Client: The site I want to bind mixes exposed hydrophobic side chains, charges of both signs and a glycine-rich tail that offers little but backbone. How does an antibody grip all that? The target is a molybdopterin synthase sulfur carrier subunit from Secundilactobacillus.

Target sequence: MGGMTMQLKVKLFAMLREQLGETVTLNLGDKATAEAVKPALIERFPAAKPILETARLAINQDFVSDEAMTLAPGDEVALIPPVSGG

Starting antibody Fv: VH: QVQLVQSGAEVKKPGASVKVSCKASGYDFRDSFLNWVRQAPGQGLEWMGWILPDFGFTNYAQKVQGRVTMTADTSTSTAYMDLRSLRSDDTAVYYCARNKYDRSSGYYIGLDVWGQGTTVTVSS VL: DIVMTQTPLSLSVTPGQPASISCKSSQSLVGYNGNDNLYWYLQKPGQPPQLLIYEASNRASGVPDRFSGSGSGTDFTLKISRVEAEDVGIYYCMQLDEDSYTFGQGTKVEIK

Folding the sequences together gives this model.
Amino acid sequence: MGGMTMQLKVKLFAMLREQLGETVTLNLGDKATAEAVKPALIERFPAAKPILETARLAINQDFVSDEAMTLAPGDEVALIPPVSGG
Amino acid sequence: QVQLVQSGAEVKKPGASVKVSCKASGYDFRDSFLNWVRQAPGQGLEWMGWILPDFGFTNYAQKVQGRVTMTADTSTSTAYMDLRSLRSDDTAVYYCARNKYDRSSGYYIGLDVWGQGTTVTVSS
Amino acid sequence: DIVMTQTPLSLSVTPGQPASISCKSSQSLVGYNGNDNLYWYLQKPGQPPQLLIYEASNRASGVPDRFSGSGSGTDFTLKISRVEAEDVGIYYCMQLDEDSYTFGQGTKVEIK
């Protein structure tokens, strides 16, 4: 059953860190893509939905522009507040 | 008071490396991007890259990609820019500058505080 | 990469007279939330740059109201309603996004 899920640590900054903590661990399917991260966080923390929706996802030192990117165990994941205008 | 204080001037020979430090105070170092911008004598400003401390997330300008490493030590609130394989056209003033996280808007809003600059001279 | 083009590159102004600087980007700077990722900086002689205008039209803290920014999309303008001796220096526009930053070439403003 370990191959059915993976743990992903998501590092949080600024207001998300204050509300949700420095790191949140998600359990995702072992073939999950980047697009699964925000919905999983919103499901656990529905009150943070507005902030989570505006944050930018970064994986392994890259902002995610294609949400179909496949996740792997040990990926370094962060949610980063948006830049002005973006 | 927010402050960025940089290390002193450096004189280097071609092929050497230089490491410039930038010590931050007066804000949460973990929450703001720290940028490096250089300015060759008589020239405009050239962005070199940024780091988000604590995560180690970096992005480098293509012109210096492969020669630059940006790091941060959150325990000392100090960022470092290491430029390798120096050439004479790397002679410049090197600035650190923060991209401020603005809590009221929830956005990063630009390079609001700059260090004093570090002059790096590369000559034979 | 986004190219930022400033005009003029040099400007000589009689004290108390207005000045205007144009900045054009090679592509739209409007973010998905409708704000423009356009910034103006002043670098006074011998000093690091200082932020004047963020998001095209907002003055940074402590910036006198004689400075104003306008424009949207690809065309932006910085205006100084009455140039003072302390306004001498090089003015830069800059675009900022999550991936990279680009400065214009700079506009030198001096008093004649």

Consultant: It needs nonpolar cover, matching charges and hydrogen bonds to that backbone. Every structure here is computed, and every binding outcome is inferred from those structures, with nothing measured. HC and LC mark the antibody's heavy and light chains, and residues without a prefix belong to the target. Numbering is sequential along each chain.

Client: HC N99, in CDR-H3, only grazes V83 in the target's tail. Would you label HC N99->H beneficial, detrimental or neutral?

Consultant: Beneficial, by prediction. Histidine rests against V83 and hydrogen-bonds to its backbone. A ring that is both flat and polar probably suits a spot where a greasy side chain adjoins exposed backbone. The pose also shifts, rearranging CDR-H1 contacts, so the gain may not be purely local. This becomes the best design so far.

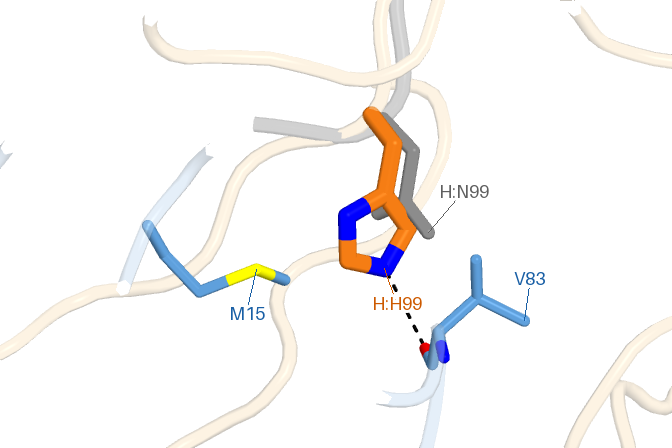
HC N99->H near target M15 and V83, with the old binder laid onto the new pose, the old side chain gray, the new one orange and target residues blue. Only one of the repeated predictions is pictured each time, with dashes for its possible hydrogen bonds; only those that persist from model to model count as bonds in the text.

Client: HC Y107 now has no steady contact, and LC N37 brushes S84, G85 and G86. Is HC Y107->W + LC N37->T likely to gain or lose affinity?

Consultant: Likely to lose it. Tryptophan finds no steady partner either, while threonine sits against G85. Elsewhere, LC E98 loses a backbone hydrogen bond with V83. The tail may be held less well, but I cannot separate the two mutations. Neither is kept.

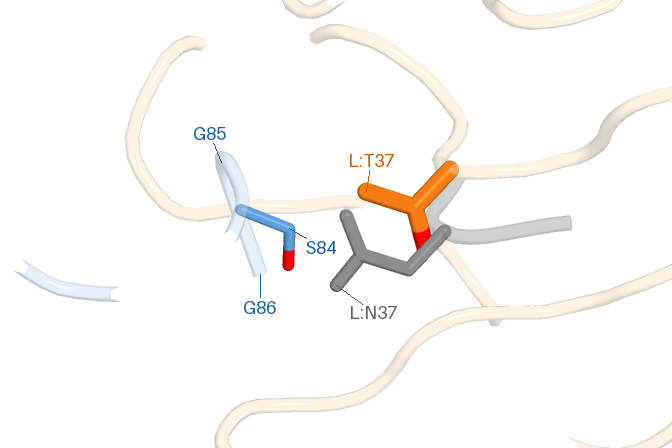
LC N37->T beside target S84, G85 and G86.

Client: HC D54 lies against F13, near the like-charged E22, and the backbone of LC D97 bonds to S84. Tell me what HC D54->V + LC D97->T does to affinity.

Consultant: Lowers it sharply in the prediction, leaving no reliable pose to inspect. Trading a repelled charge for a hydrophobe beside F13 sounds attractive, but both new residues branch close to the backbone and might distort their loops. Either could be responsible, and both are dropped.

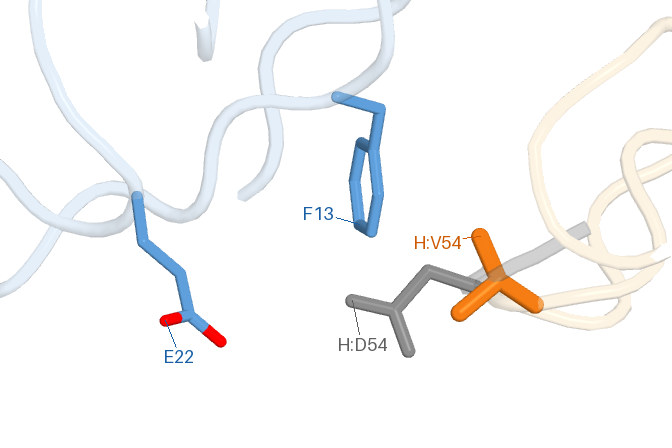
HC D54->V with target F13 and E22.

Client: HC R103 leans on Q19. Is HC R103->D expected to be affinity-enhancing or affinity-reducing?

Consultant: Expected to be neither. Aspartate leans on Q19 too. Contact with a neutral amide apparently tolerates either charge in this pose. With nothing gained, arginine stays.

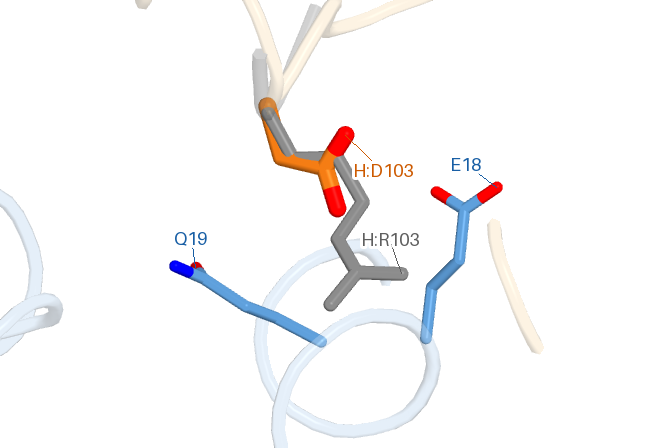
HC R103->D near target E18 and Q19.

Client: HC Y108 touches M15 and the tail from P82 through G85. Which label fits HC Y108->W?

Consultant: Strongly detrimental, as modelled. No dependable pose emerges. Tyrosine fits between a helix and the tail, where the larger indole may lack room and cannot supply the same hydroxyl. Tyrosine stays.

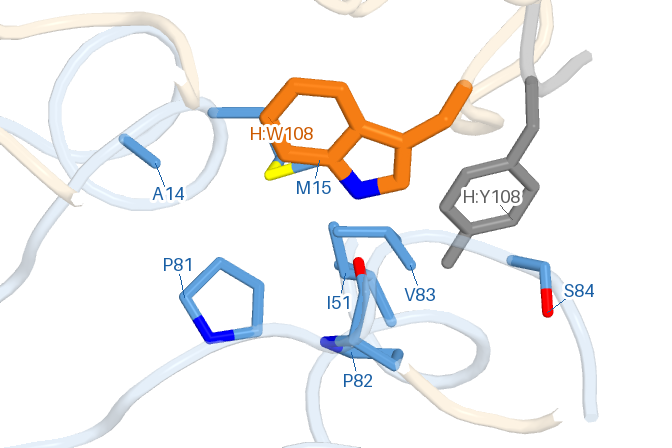
HC Y108->W, laid onto the earlier design's pose, among target A14, M15, I51 and P81 through S84.

Client: HC D28 forms a salt bridge with R17, and LC G31 skims G85 and G86. Assess HC D28->S + LC G31->I for gain or loss.

Consultant: Likely to lose a great deal of affinity, and the complex cannot be placed with confidence. Serine gives up the charge that pairs with R17, while isoleucine adds bulk and stiffness next to the tail. Either might explain it, so neither goes forward.

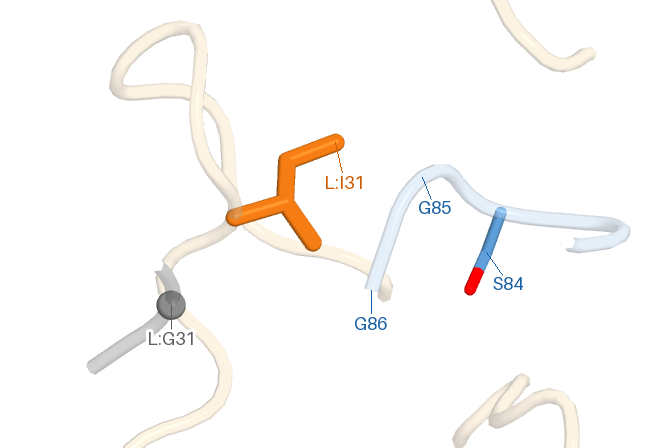
LC G31->I beside target S84, G85 and G86.

Client: LC N37 still touches S84 through G86 only lightly, and LC Y101 just reaches V83. What does LC N37->M + LC Y101->E do to affinity?

Consultant: Leaves it about unchanged in the model. Methionine settles against G85, and glutamate has no lasting contact. Contacts around V83 are both gained and lost. These positions may be tolerant, or the effects may cancel. The best design so far stands.

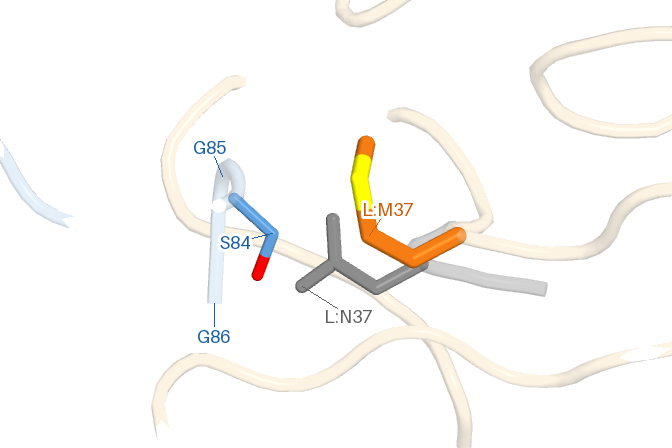
LC N37->M alongside target S84, G85 and G86.

Client: HC F55, in CDR-H2, covers F13, Q61, A78 and I80, while HC Y101 touches M15 and I51. Should I expect HC F55->Y + HC Y101->T to enhance or reduce affinity?

Consultant: Expect it to be reduced. The new tyrosine keeps those contacts and adds a hydrogen bond to the Q61 backbone, while threonine keeps M15 but loses I51. Lost hydrophobic cover, or the cost of burying a hydroxyl, could outweigh the new bond. The pair is set aside.

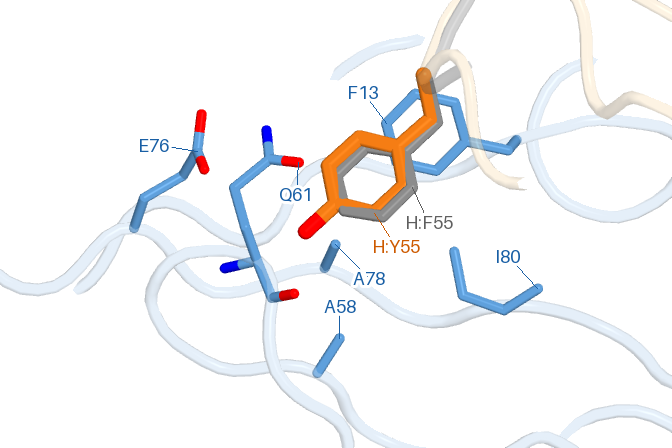
HC F55->Y with target F13, A58, Q61, E76, A78 and I80.

Client: Back to HC Y108, between M15 and the tail. Is HC Y108->I beneficial, detrimental or neutral?

Consultant: Predicted to be severely detrimental, with no trustworthy pose. Since a larger aromatic and a shorter hydrophobe both fare badly, I infer that tyrosine's particular shape, perhaps with its hydroxyl, matters more than greasiness. It stays.

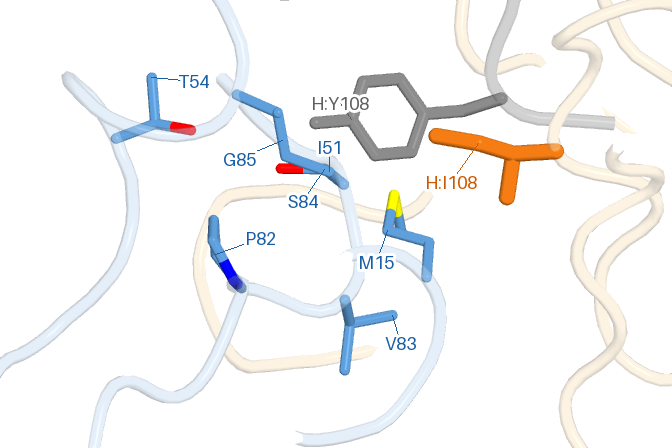
HC Y108->I among target M15, I51, T54 and P82 through G85.

Client: LC Y32 contacts T54, G85 and G86, with a backbone hydrogen bond to G85. LC D99 forms a salt bridge with R56. Would LC Y32->I + LC D99->E gain or lose affinity?

Consultant: Likely to gain. Isoleucine preserves the backbone bond and the G86 contact, while glutamate has no steady partner. LC N33 picks up a backbone bond with G85, and HC R30 a salt bridge with E22. A better-seated tail may offset the lost R56 pairing, though neither mutation can be credited alone. Both enter the best design so far.

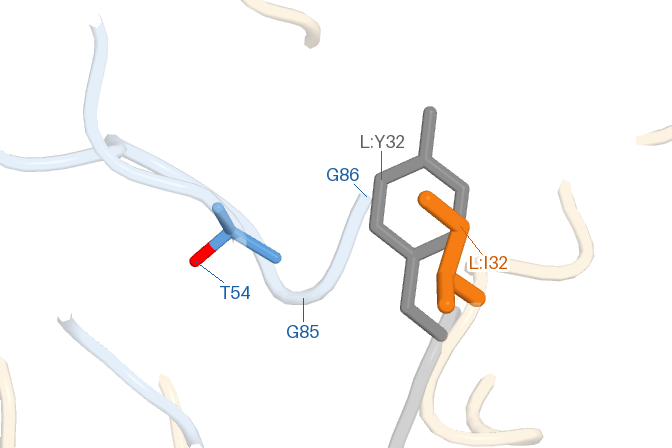
LC Y32->I near target T54, G85 and G86.

Client: HC Y108 now lies along P82 through G85, and LC I32 holds G85 and G86. Tell me the effect of HC Y108->N + LC I32->V on affinity.

Consultant: Lowers it greatly, by prediction. Asparagine hydrogen-bonds to the V83 and S84 backbone, and valine touches T54 and G86, its backbone bond moving to G86. Given the earlier single mutations, I suspect that those new bonds cannot replace the tyrosine's packing, although valine may contribute. Neither is retained.

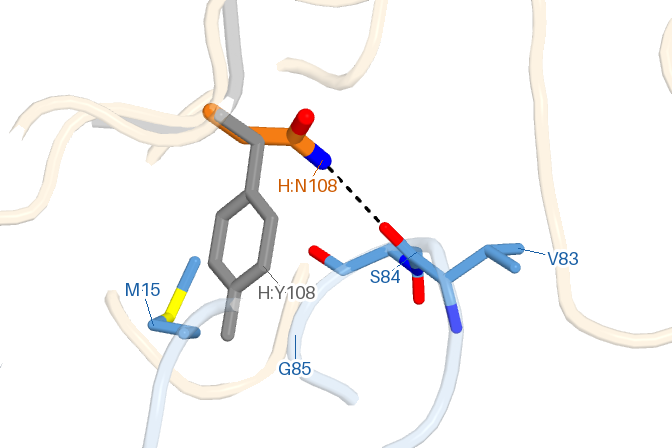
HC Y108->N with target M15, V83, S84 and G85, the old binder laid onto the new pose.

Client: LC G31 still skims the terminal glycines. LC E98, in CDR-L3, lies against P82 and V83 and hydrogen-bonds to V83 and S84. Is LC G31->Y + LC E98->G expected to enhance or reduce affinity?

Consultant: Expected to reduce it heavily. Tyrosine reaches G85 and G86, but glycine retains only a backbone bond to S84, and LC N33 loses its bond with G85. Removing the glutamate plausibly loosens the tail. However, both designs with bulk at LC 31 fare badly, so the cause stays open. Both mutations are discarded.

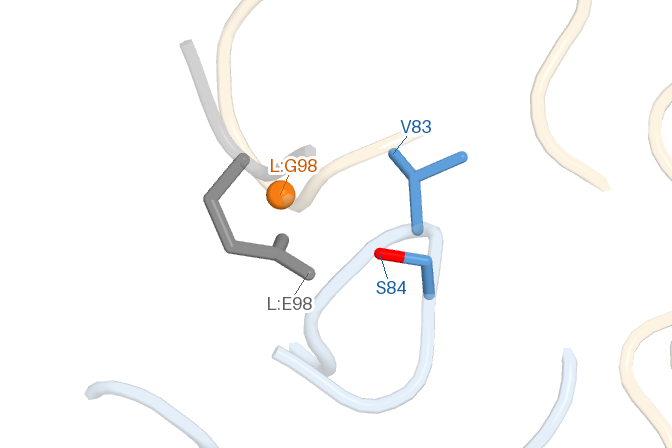
LC E98->G beside target V83 and S84, the old binder laid onto the new pose.

Client: HC F55 spans F13, Q61, E76, A78 and I80, and LC L96 rests on V83 and S84. Choose a label for HC F55->L + LC L96->Q.

Consultant: Detrimental, as computed. Leucine reaches only F13 and I80, and glutamine swaps packing for a hydrogen bond to the V83 backbone. Both give up nonpolar cover, which probably costs more than the bond returns. The original residues remain.

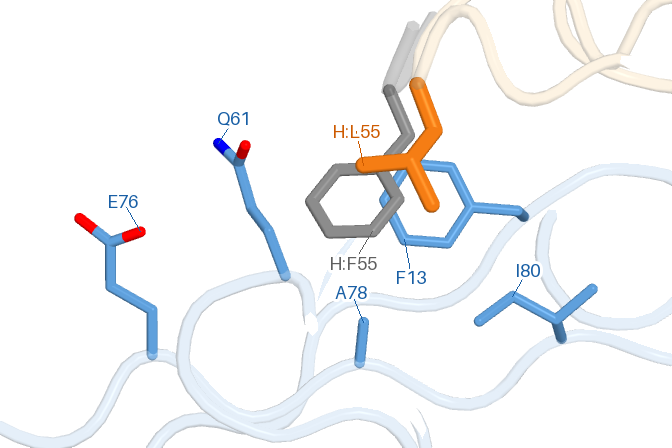
HC F55->L with target F13, Q61, E76, A78 and I80.

Client: HC F57 sits on Q61, F63 and I80, while LC N33 touches G85 and bonds to its backbone. Is HC F57->V + LC N33->S likely to gain or lose affinity?

Consultant: Likely to gain. Valine keeps the same partners, and serine touches G86 instead of G85. HC W50 gains contact with F63 and V83, and the HC D54 backbone bonds to K11. Smaller side chains may let their neighbors settle closer, though the credit cannot be divided. This is now the best design so far.

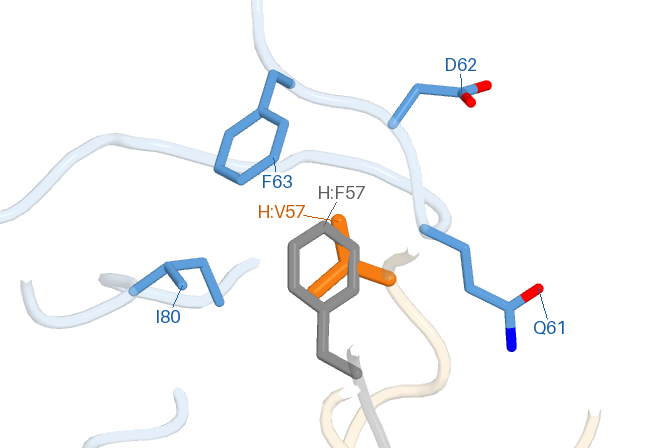
HC F57->V near target Q61, D62, F63 and I80.

Client: HC R103 now forms a salt bridge with E18, and HC Y107 touches G85 and G86. What does HC R103->D + HC Y107->W do to affinity?

Consultant: Lowers it, according to the model. Aspartate faces the like-charged E18, tryptophan loses steady contact, and HC Y101 loses its hydrogen bonds to M15 and E18. The charge reversal, tolerated earlier, may hurt now that its neighbor is acidic. Yet the tryptophan also appeared in an earlier weaker design, so it remains a suspect. Neither is adopted.

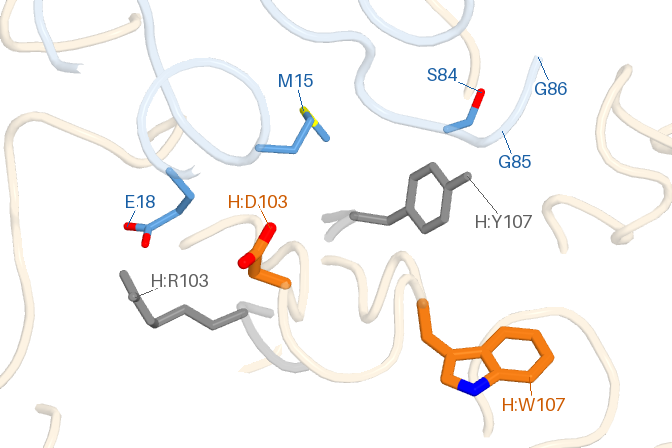
HC R103->D + HC Y107->W with target M15, E18, S84, G85 and G86.

Client: Which design is best overall?

Consultant: The one carrying HC F57->V + HC N99->H + LC Y32->I + LC N33->S + LC D99->E. Its predicted binding is far better than the start's, with a confidently modelled interface.

Final sequence: VH: QVQLVQSGAEVKKPGASVKVSCKASGYDFRDSFLNWVRQAPGQGLEWMGWILPDFGVTNYAQKVQGRVTMTADTSTSTAYMDLRSLRSDDTAVYYCARHKYDRSSGYYIGLDVWGQGTTVTVSS VL: DIVMTQTPLSLSVTPGQPASISCKSSQSLVGISGNDNLYWYLQKPGQPPQLLIYEASNRASGVPDRFSGSGSGTDFTLKISRVEAEDVGIYYCMQLDEESYTFGQGTKVEIK

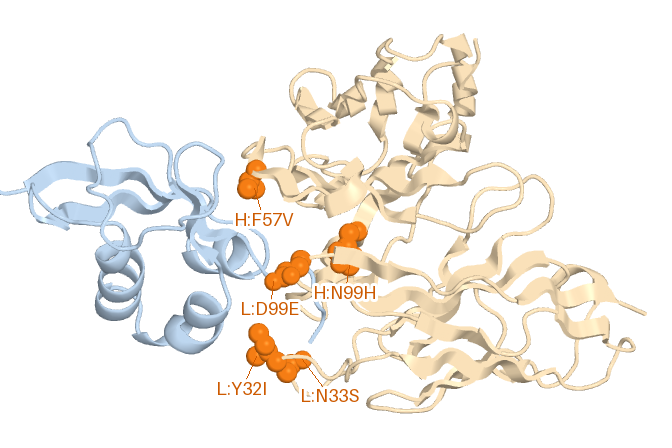
The final complex, with the target pale blue, the binder pale orange and side chains that differ from the start as orange spheres.

Client: So what does this target want from a binder?

Consultant: The predictions favor hydrophobic cover over F13, F63, A78 and I80, supplied by HC F33, HC W50, HC L52 and HC F55, with a compact valine sufficient at HC 57. Around P81 and the tail, they favor tyrosine at HC 108 and histidine at HC 99, the clearest lessons because single mutations isolate them. LC L96 and LC E98 add packing and hydrogen bonds at V83 and S84. The favored charges are complementary: HC D31 and HC D54 face R17, HC D54 also meets K11, LC E98 meets R56, and HC R30 and HC R103 meet E22 and E18.

Above all, the predictions argue against replacing HC Y108. Less certainly, since the evidence comes from paired mutations, they argue against bulk at LC 31, tryptophan at HC 107, stripping the acids from HC 54 or LC 98, placing an acid beside E18, and trading broad packing for an extra hydrogen bond.